Q: A tryptophan sits in a loop at the binding site of this bacterial YdhG-like domain-containing protein. How does a helical minibinder meet it?

Target: MEEENSPSQLIDARIEELNDWRGGTLALVRKLIKEADPDVVEEWKWRGVPVWSHAGIICTGETYKSVVKLTFAKGASLEDPASLFNSSLEGNTRRAIDIHEGEKIDEEALKGLIRAAMALNLSTRAGRSQKRSKSA

Starting binder: SVMDEFRRLAEEFLEAMRKLSKSKKYLAEAQRAQQRVVNYVAENYDELKSEADELFAAIDEGESEIDFLRKFAEHVREILRKNQ

Predicted structure:
Amino acid sequence: MEEENSPSQLIDARIEELNDWRGGTLALVRKLIKEADPDVVEEWKWRGVPVWSHAGIICTGETYKSVVKLTFAKGASLEDPASLFNSSLEGNTRRAIDIHEGEKIDEEALKGLIRAAMALNLSTRAGRSQKRSKSA
Amino acid sequence: SVMDEFRRLAEEFLEAMRKLSKSKKYLAEAQRAQQRVVNYVAENYDELKSEADELFAAIDEGESEIDFLRKFAEHVREILRKNQ
Repeated sequence: MEEENSPSQLIDARIEELNDWRGGTLALVRKLIKEADPDVVEEWKWRGVPVWSHAGIICTGETYKSVVKLTFAKGASLEDPASLFNSSLEGNTRRAIDIHEGEKIDEEALKGLIRAAMALNLSTRAGRSQKRSKSA
Repeated sequence: SVMDEFRRLAEEFLEAMRKLSKSKKYLAEAQRAQQRVVNYVAENYDELKSEADELFAAIDEGESEIDFLRKFAEHVREILRKNQ
């Protein structure tokens, strides 16, 4: 029996609550994230923001009045060969994908970006673990 | 105006954070006040896009629930400073 307020349950509820194109978009993005990273951890931060994490944040899924926004915490350090990032381009570390009503998602490109973000997190975590086991 | 209402909600949140600094019994109040700021920004994204970007920069900066609120508060203060 699942707890009433698990992050996954809260994301389920948000998708249902939106009751418009943003609900469908958020559901598709969530599906693609889980396909790219079956071990991804779902979180619910700031009492309303879905967060997907694996060894650190991969991305967040904000829903705004006219946009579903995927923010990649380390997006500035990711290869983006399909040029998916179109928002938050001025950030030192973050990049984002603003998705508008009616826009198609390049599903394989998005999954590639998610895998790259996960790989970056793991390489950073491995460096920290190696530092602690060798130096400390 | 949109910025005036944002400022009102932001100041309400900062007051809740001052109370939280004195007692952990104010955690839920601070979280609800944060939620009102976040909801307002989401409802007015076209007018508050840069503020949204500033606030969500904090999403991965905290080590705990209280630390998340403190980081969020730092960004709220920066927004208010820039918009004096």

A: Mostly through helix 2. Binder Q34, F56, A58 and I59, plus F72 from helix 3, touch that tryptophan, W46. Binder Y45 and D53 engage target K69 on a strand. All structures and binding effects here are computed estimates, untested by experiment.

Q: Binder Y45, on helix 2, rests against target Y64 and hydrogen-bonds to K69. What does Y45W do?

A: It comes out far behind the start in the prediction, with no reliable placement on the target. The larger ring may fit poorly, and it lacks tyrosine's hydroxyl.

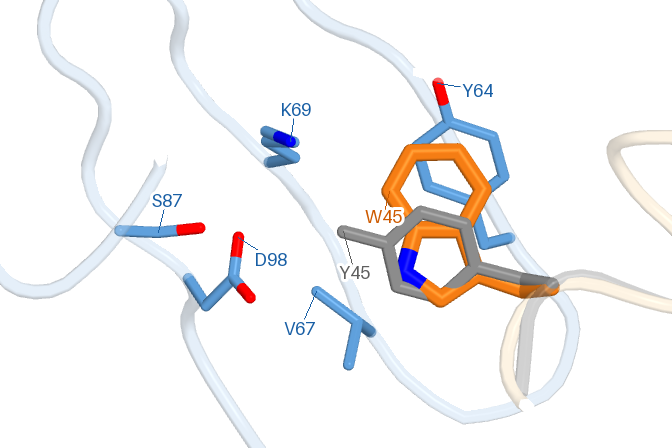
Y45W near target Y64 and K69, with the old side chain gray, the new one orange and target residues blue. Dashes in these pictures mark polar contacts in a single prediction; some don't hold up in repeat predictions, and the text doesn't count them.

Q: What about Q35H/Y45E/A58I? On the same helix, Q35 touches target R47, and A58 target W46.

A: Predicted affinity is much lower, and the pose is uncertain. Glutamate could pair with a lysine but offers target Y64 no ring, though any of these swaps may contribute.

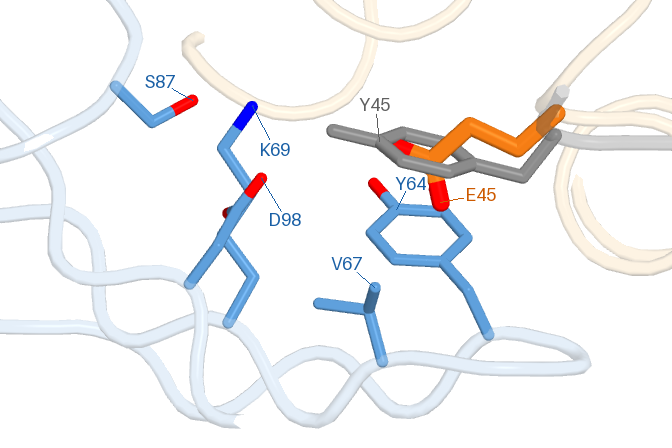
Y45E beside target Y64, K69 and D98.

Q: And Y45L, exchanging the ring against target Y64 for a branched hydrocarbon?

A: It underperforms badly in silico and finds no dependable pose. Hydrophobicity alone seems insufficient here.

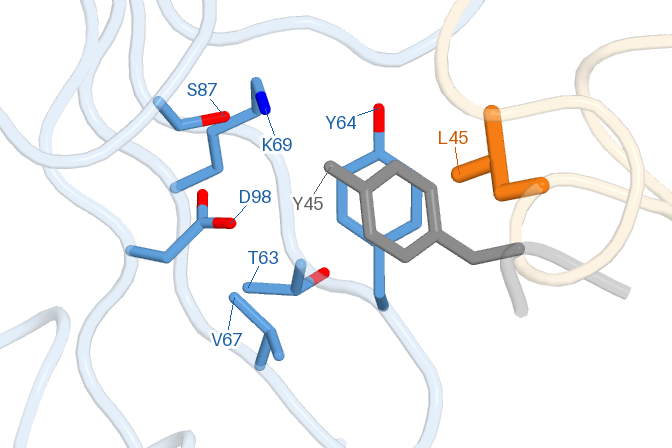
Y45L among target Y64, V67 and K69.

Q: Q34M/Y45R/F56L also changes two neighbors of target W46, with F56 additionally reaching target V49, E62 and Y64. How does it fare?

A: It is computed to be highly unfavorable, with its contacts unresolved. Removing two aromatic rings may be costly, but the effects cannot be separated.

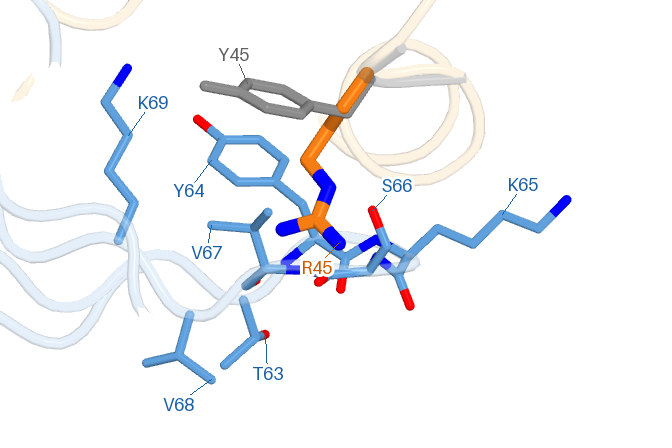
Y45R near target Y64, K65 and K69.

Q: On helix 2, A52 grazes target Y64 and D60 touches target I57. What about Y45M/A52F/D60E?

A: This candidate comes out behind in the prediction. No trustworthy pose explains why, though losing the tyrosine is a plausible cause.

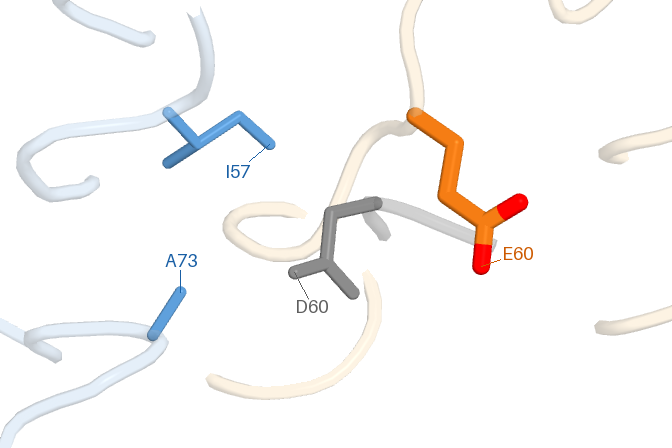
D60E beside target I57 and A73.

Q: And D46K/D53P/A58M? Binder D46 skims target S66, and A58 meets target W46. D53 has a salt bridge to target K69, a hydrogen bond to S88 and a backbone hydrogen bond with R94.

A: Predicted affinity is far lower, and placement is unreliable. Proline removes the charge and may distort helix 2, although its effect is not isolated.

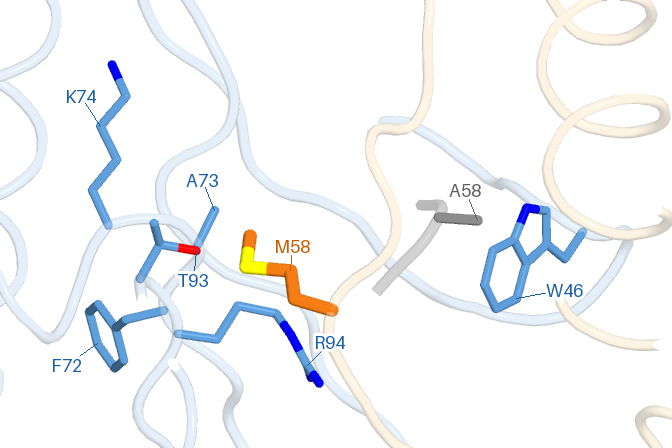
A58M with target W46, A73 and R94.

Q: Y45F keeps the ring that meets target Y64 and drops the hydroxyl. What follows?

A: It underperforms in silico, without a settled pose. That suggests the hydrogen bond to target K69 matters.

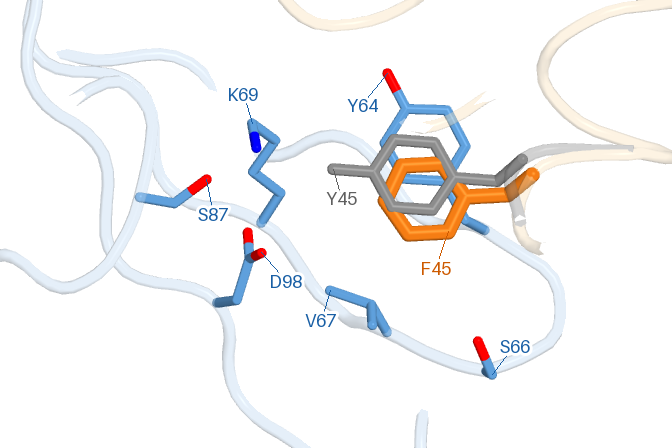
Y45F near target Y64, K69 and D98.

Q: Y45Q offers target K69 an amide in place of that tyrosine. What happens?

A: The swap is computed to be unfavorable, again with uncertain geometry. The position probably needs ring and hydroxyl together.

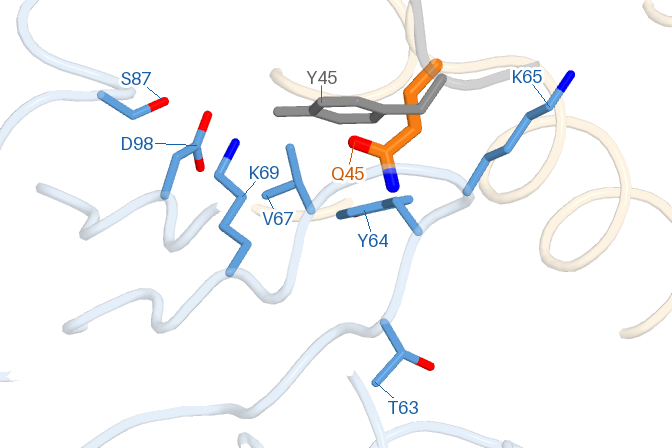
Y45Q beside target Y64, V67 and K69.

Q: What of Q35R/E43I/L55E on helix 2? Q35 contacts target R47, while E43 and L55 brush target K65 and W46, respectively.

A: It falls far behind in the prediction, with no clear docking arrangement. Arginine might repel target R47, and glutamate might suit the tryptophan poorly, but both are conjecture.

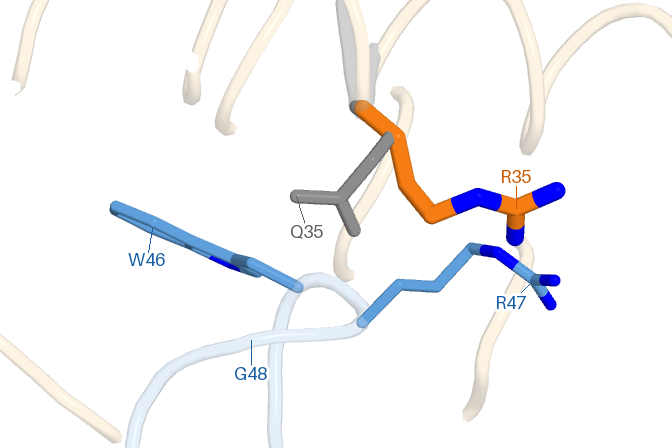
Q35R near target W46, R47 and G48.

Q: Binder A42, on helix 2, touches target Y64 and shares a backbone hydrogen bond with K65. What does A42R do?

A: Predicted affinity is much higher, making this the incumbent, the design that subsequent swaps build on. R42 keeps those contacts and hydrogen-bonds to the backbone of target W46 and R47. Target R47 also gains contact with binder Q34 and F68 and a salt bridge to binder E65. Securing this loop probably outweighs the contacts lost, binder I59 with target K45 and binder D60 with target I57.

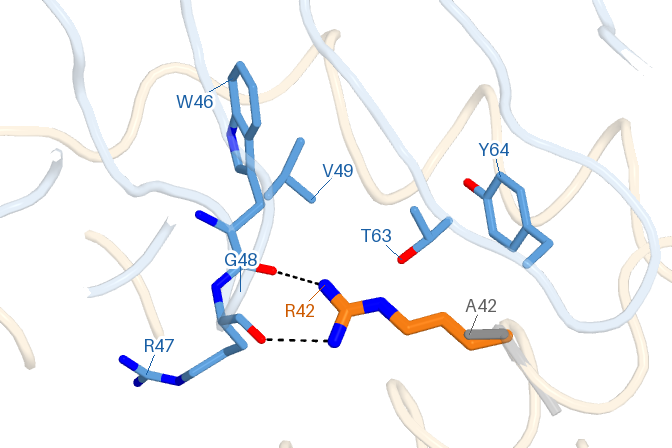
A42R with target W46, R47 and Y64.

Q: In this incumbent, F56 on helix 2 lies against target W46. How does F56R compare?

A: The modelled interface deteriorates sharply. R56 forms a salt bridge with target E62, hydrogen-bonds to Y64 and touches K69 and T71. However, binder R42 loses its backbone bond to target K65, and Y45 loses target D98. The new interactions seem to come at the expense of better ones.

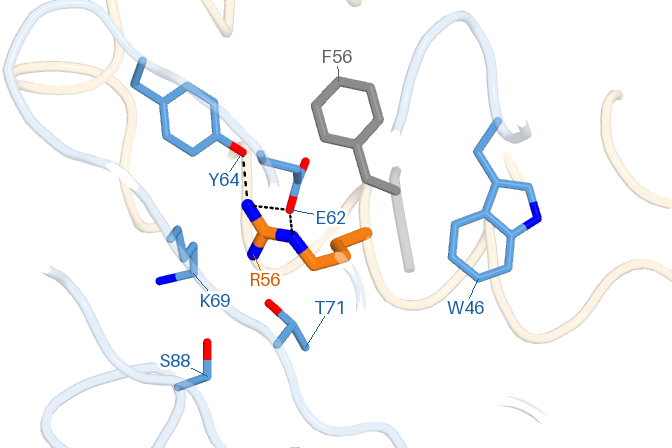
F56R among target W46, E62, Y64 and K69.

Q: And V41L/Y45H/H75G? V41 on helix 2 grazes target Y64, and H75 on helix 3 has no lasting target contact. Y45 now touches target Y64, V67, K69 and D98, hydrogen-bonding to the latter two.

A: It underperforms heavily in silico. H45 keeps only target Y64, while L41 and G75 make no consistent contact. Hydrogen bonds from binder R42 to target K65 and binder D53 to target S88 disappear. Histidine may be too short, though glycine could also loosen helix 3.

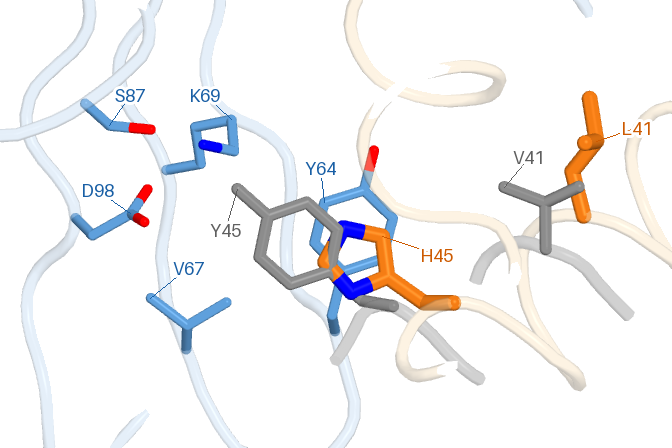
Y45H and V41L near target Y64, K69 and D98.

Q: Binder D60, late in helix 2, currently has no steady partner. What about D60F?

A: It comes out far ahead in the prediction and becomes the incumbent. F60 nestles against target I57, T60, T71, A73 and R94, whose nonpolar portions probably suit a ring better than a carboxylate. Binder I59 gains target K45 and V49, and binder E65 gains target W46, while Q34 loses a hydrogen bond to target R47.

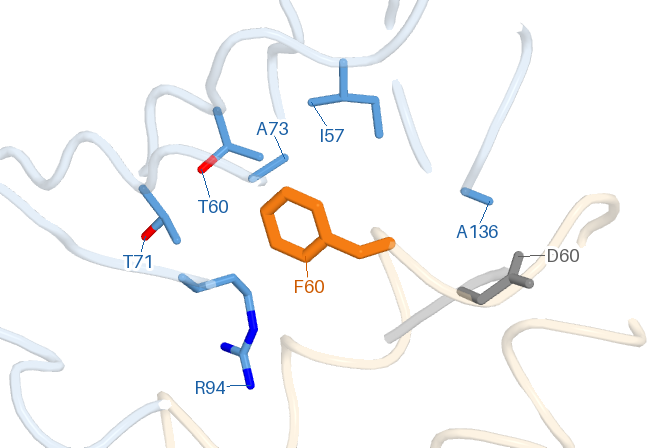
D60F among target I57, T60, T71, A73 and R94.

Q: F56 now contacts target V49, E62 and Y64. What does F56S do?

A: Predicted affinity is about unchanged, so the incumbent stays. S56 hydrogen-bonds to target E62 and Y64, perhaps offsetting the lost packing. Arginine's earlier penalty may therefore reflect its length or charge more than the missing ring.

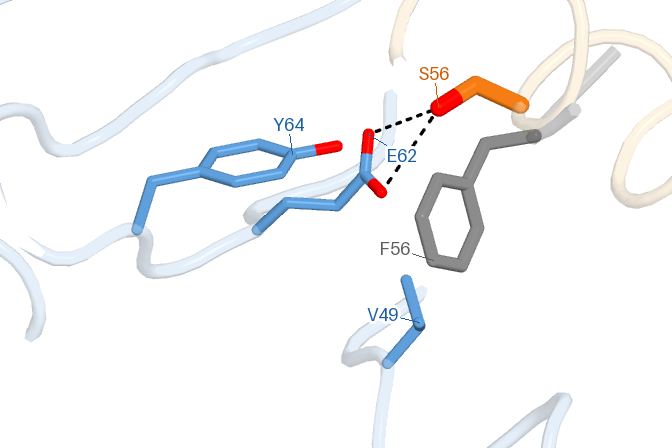
F56S beside target V49, E62 and Y64.

Q: How about Q34L/Y45H/G62A? Q34 touches target R47, Y45 still bonds to target K69 and D98, and G62, in a binder loop, skims target K45 and W46.

A: It is computed to be strongly unfavorable, with no credible pose to inspect. Replacing Y45 is again a suspect, although the loop may also need glycine's flexibility.

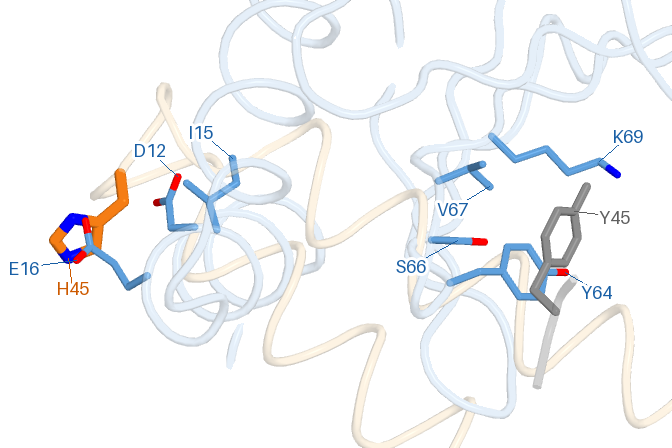
Y45H near target Y64, V67 and K69.

Q: And V38M/F56S/F68Y? V38 on helix 2 touches target R47, F56 meets target V49, E62 and Y64, and F68 on helix 3 contacts target W46 and R47.

A: This candidate outperforms the incumbent in silico and replaces it. M38 only brushes target E62 and Y64, S56 grazes E62, and Y68 keeps W46. Binder I59 gains packing and a backbone hydrogen bond with target W46. Target R47 picks up binder Q31 but loses Q34 and its backbone bond to R42. Binder R42 also no longer sits near the like-charged target R14. A better fit around the tryptophan and less repulsion may explain the gain, but no single swap can be credited.

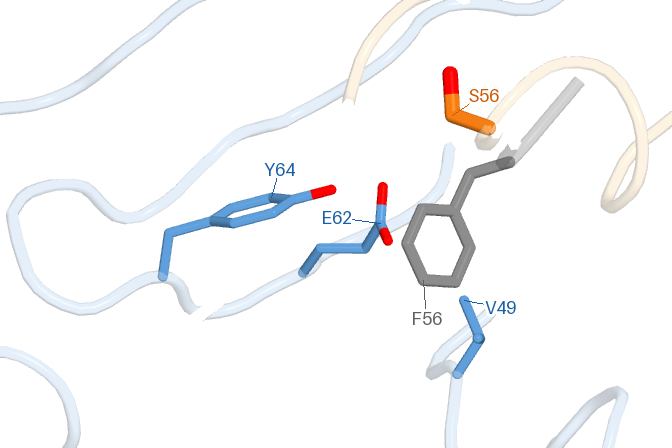
F56S with target V49, E62 and Y64.

Q: What about A52M/A58S/Y68A? A52 rests on target Y64, while A58 lightly touches target W46 and Y68 lies against it.

A: The modelled interface deteriorates greatly. M52 and S58 keep their predecessors' contacts, but A68 has no stable partner. Target W46 gains binder M38 yet loses binder E65 and the backbone bond with I59, and Y45 loses packing against target D98. Uncovering the tryptophan is a plausible cause, though Y68A is not tested alone.

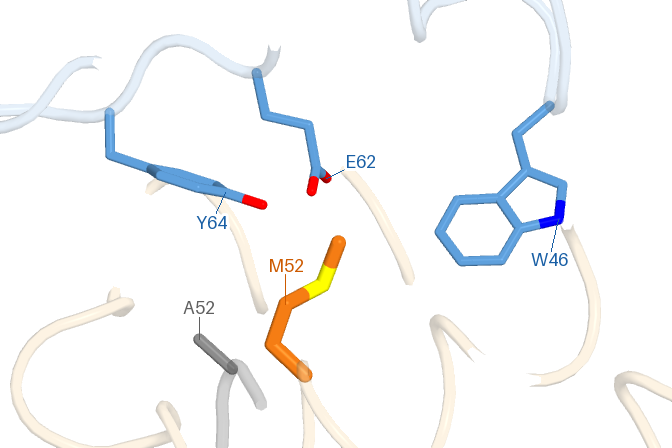
A52M near target W46, E62 and Y64.

Q: And V41M/R42L/I59Q? V41 grazes target Y64, and R42 holds target Y64 and K65. I59, on helix 2, touches target V49 and W46, with a backbone bond to the latter.

A: Predicted affinity is much lower. M41 has no regular contact, L42 retains only target Y64, and Q59 only packing with target W46. Binder D53 loses its salt bridge to target K69. Together, the swaps may unseat helix 2.

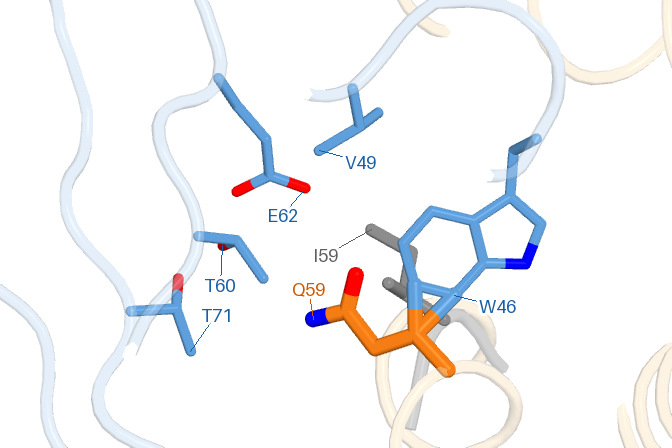
I59Q beside target W46, V49 and T60.

Q: Which design ranks best overall?

A: The one carrying V38M/A42R/F56S/D60F/F68Y. It comes out far ahead of the start in the prediction, with a confidently modelled interface.

Its sequence: SVMDEFRRLAEEFLEAMRKLSKSKKYLAEAQRAQQRVMNYVRENYDELKSEADELSAAIFEGESEIDYLRKFAEHVREILRKNQ

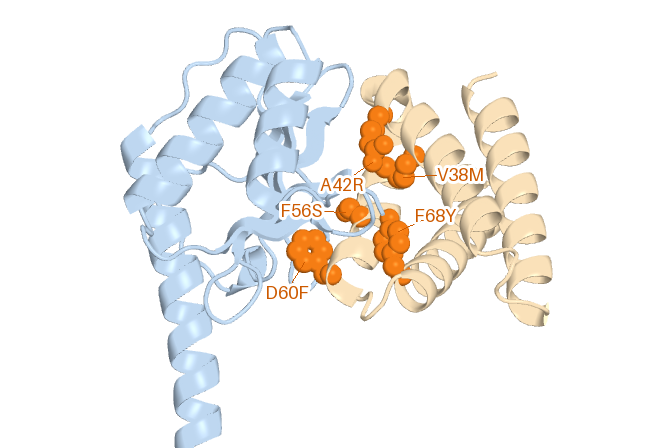
The final complex, with the target pale blue, the binder pale orange and side chains that differ from the start as orange spheres.

Q: What does this target want from a binder?

A: The predictions favor tyrosine at binder position 45, with its ring against target Y64 and V67 and its hydroxyl available to K69 and D98. They favor arginine at 42, beside target Y64 and K65, and phenylalanine at 60, covering the patch around target I57 and A73.

Less directly, since the evidence comes from combined swaps, they support aspartate at binder position 53 for target K69 and S88, and isoleucine at 59 with an aromatic residue at 68 around target W46. Binder position 56 tolerates a small polar serine. The predictions argue against arginine there, against every tested replacement of Y45, and against combinations that put proline into helix 2 or strip nonpolar cover from the target's tryptophan.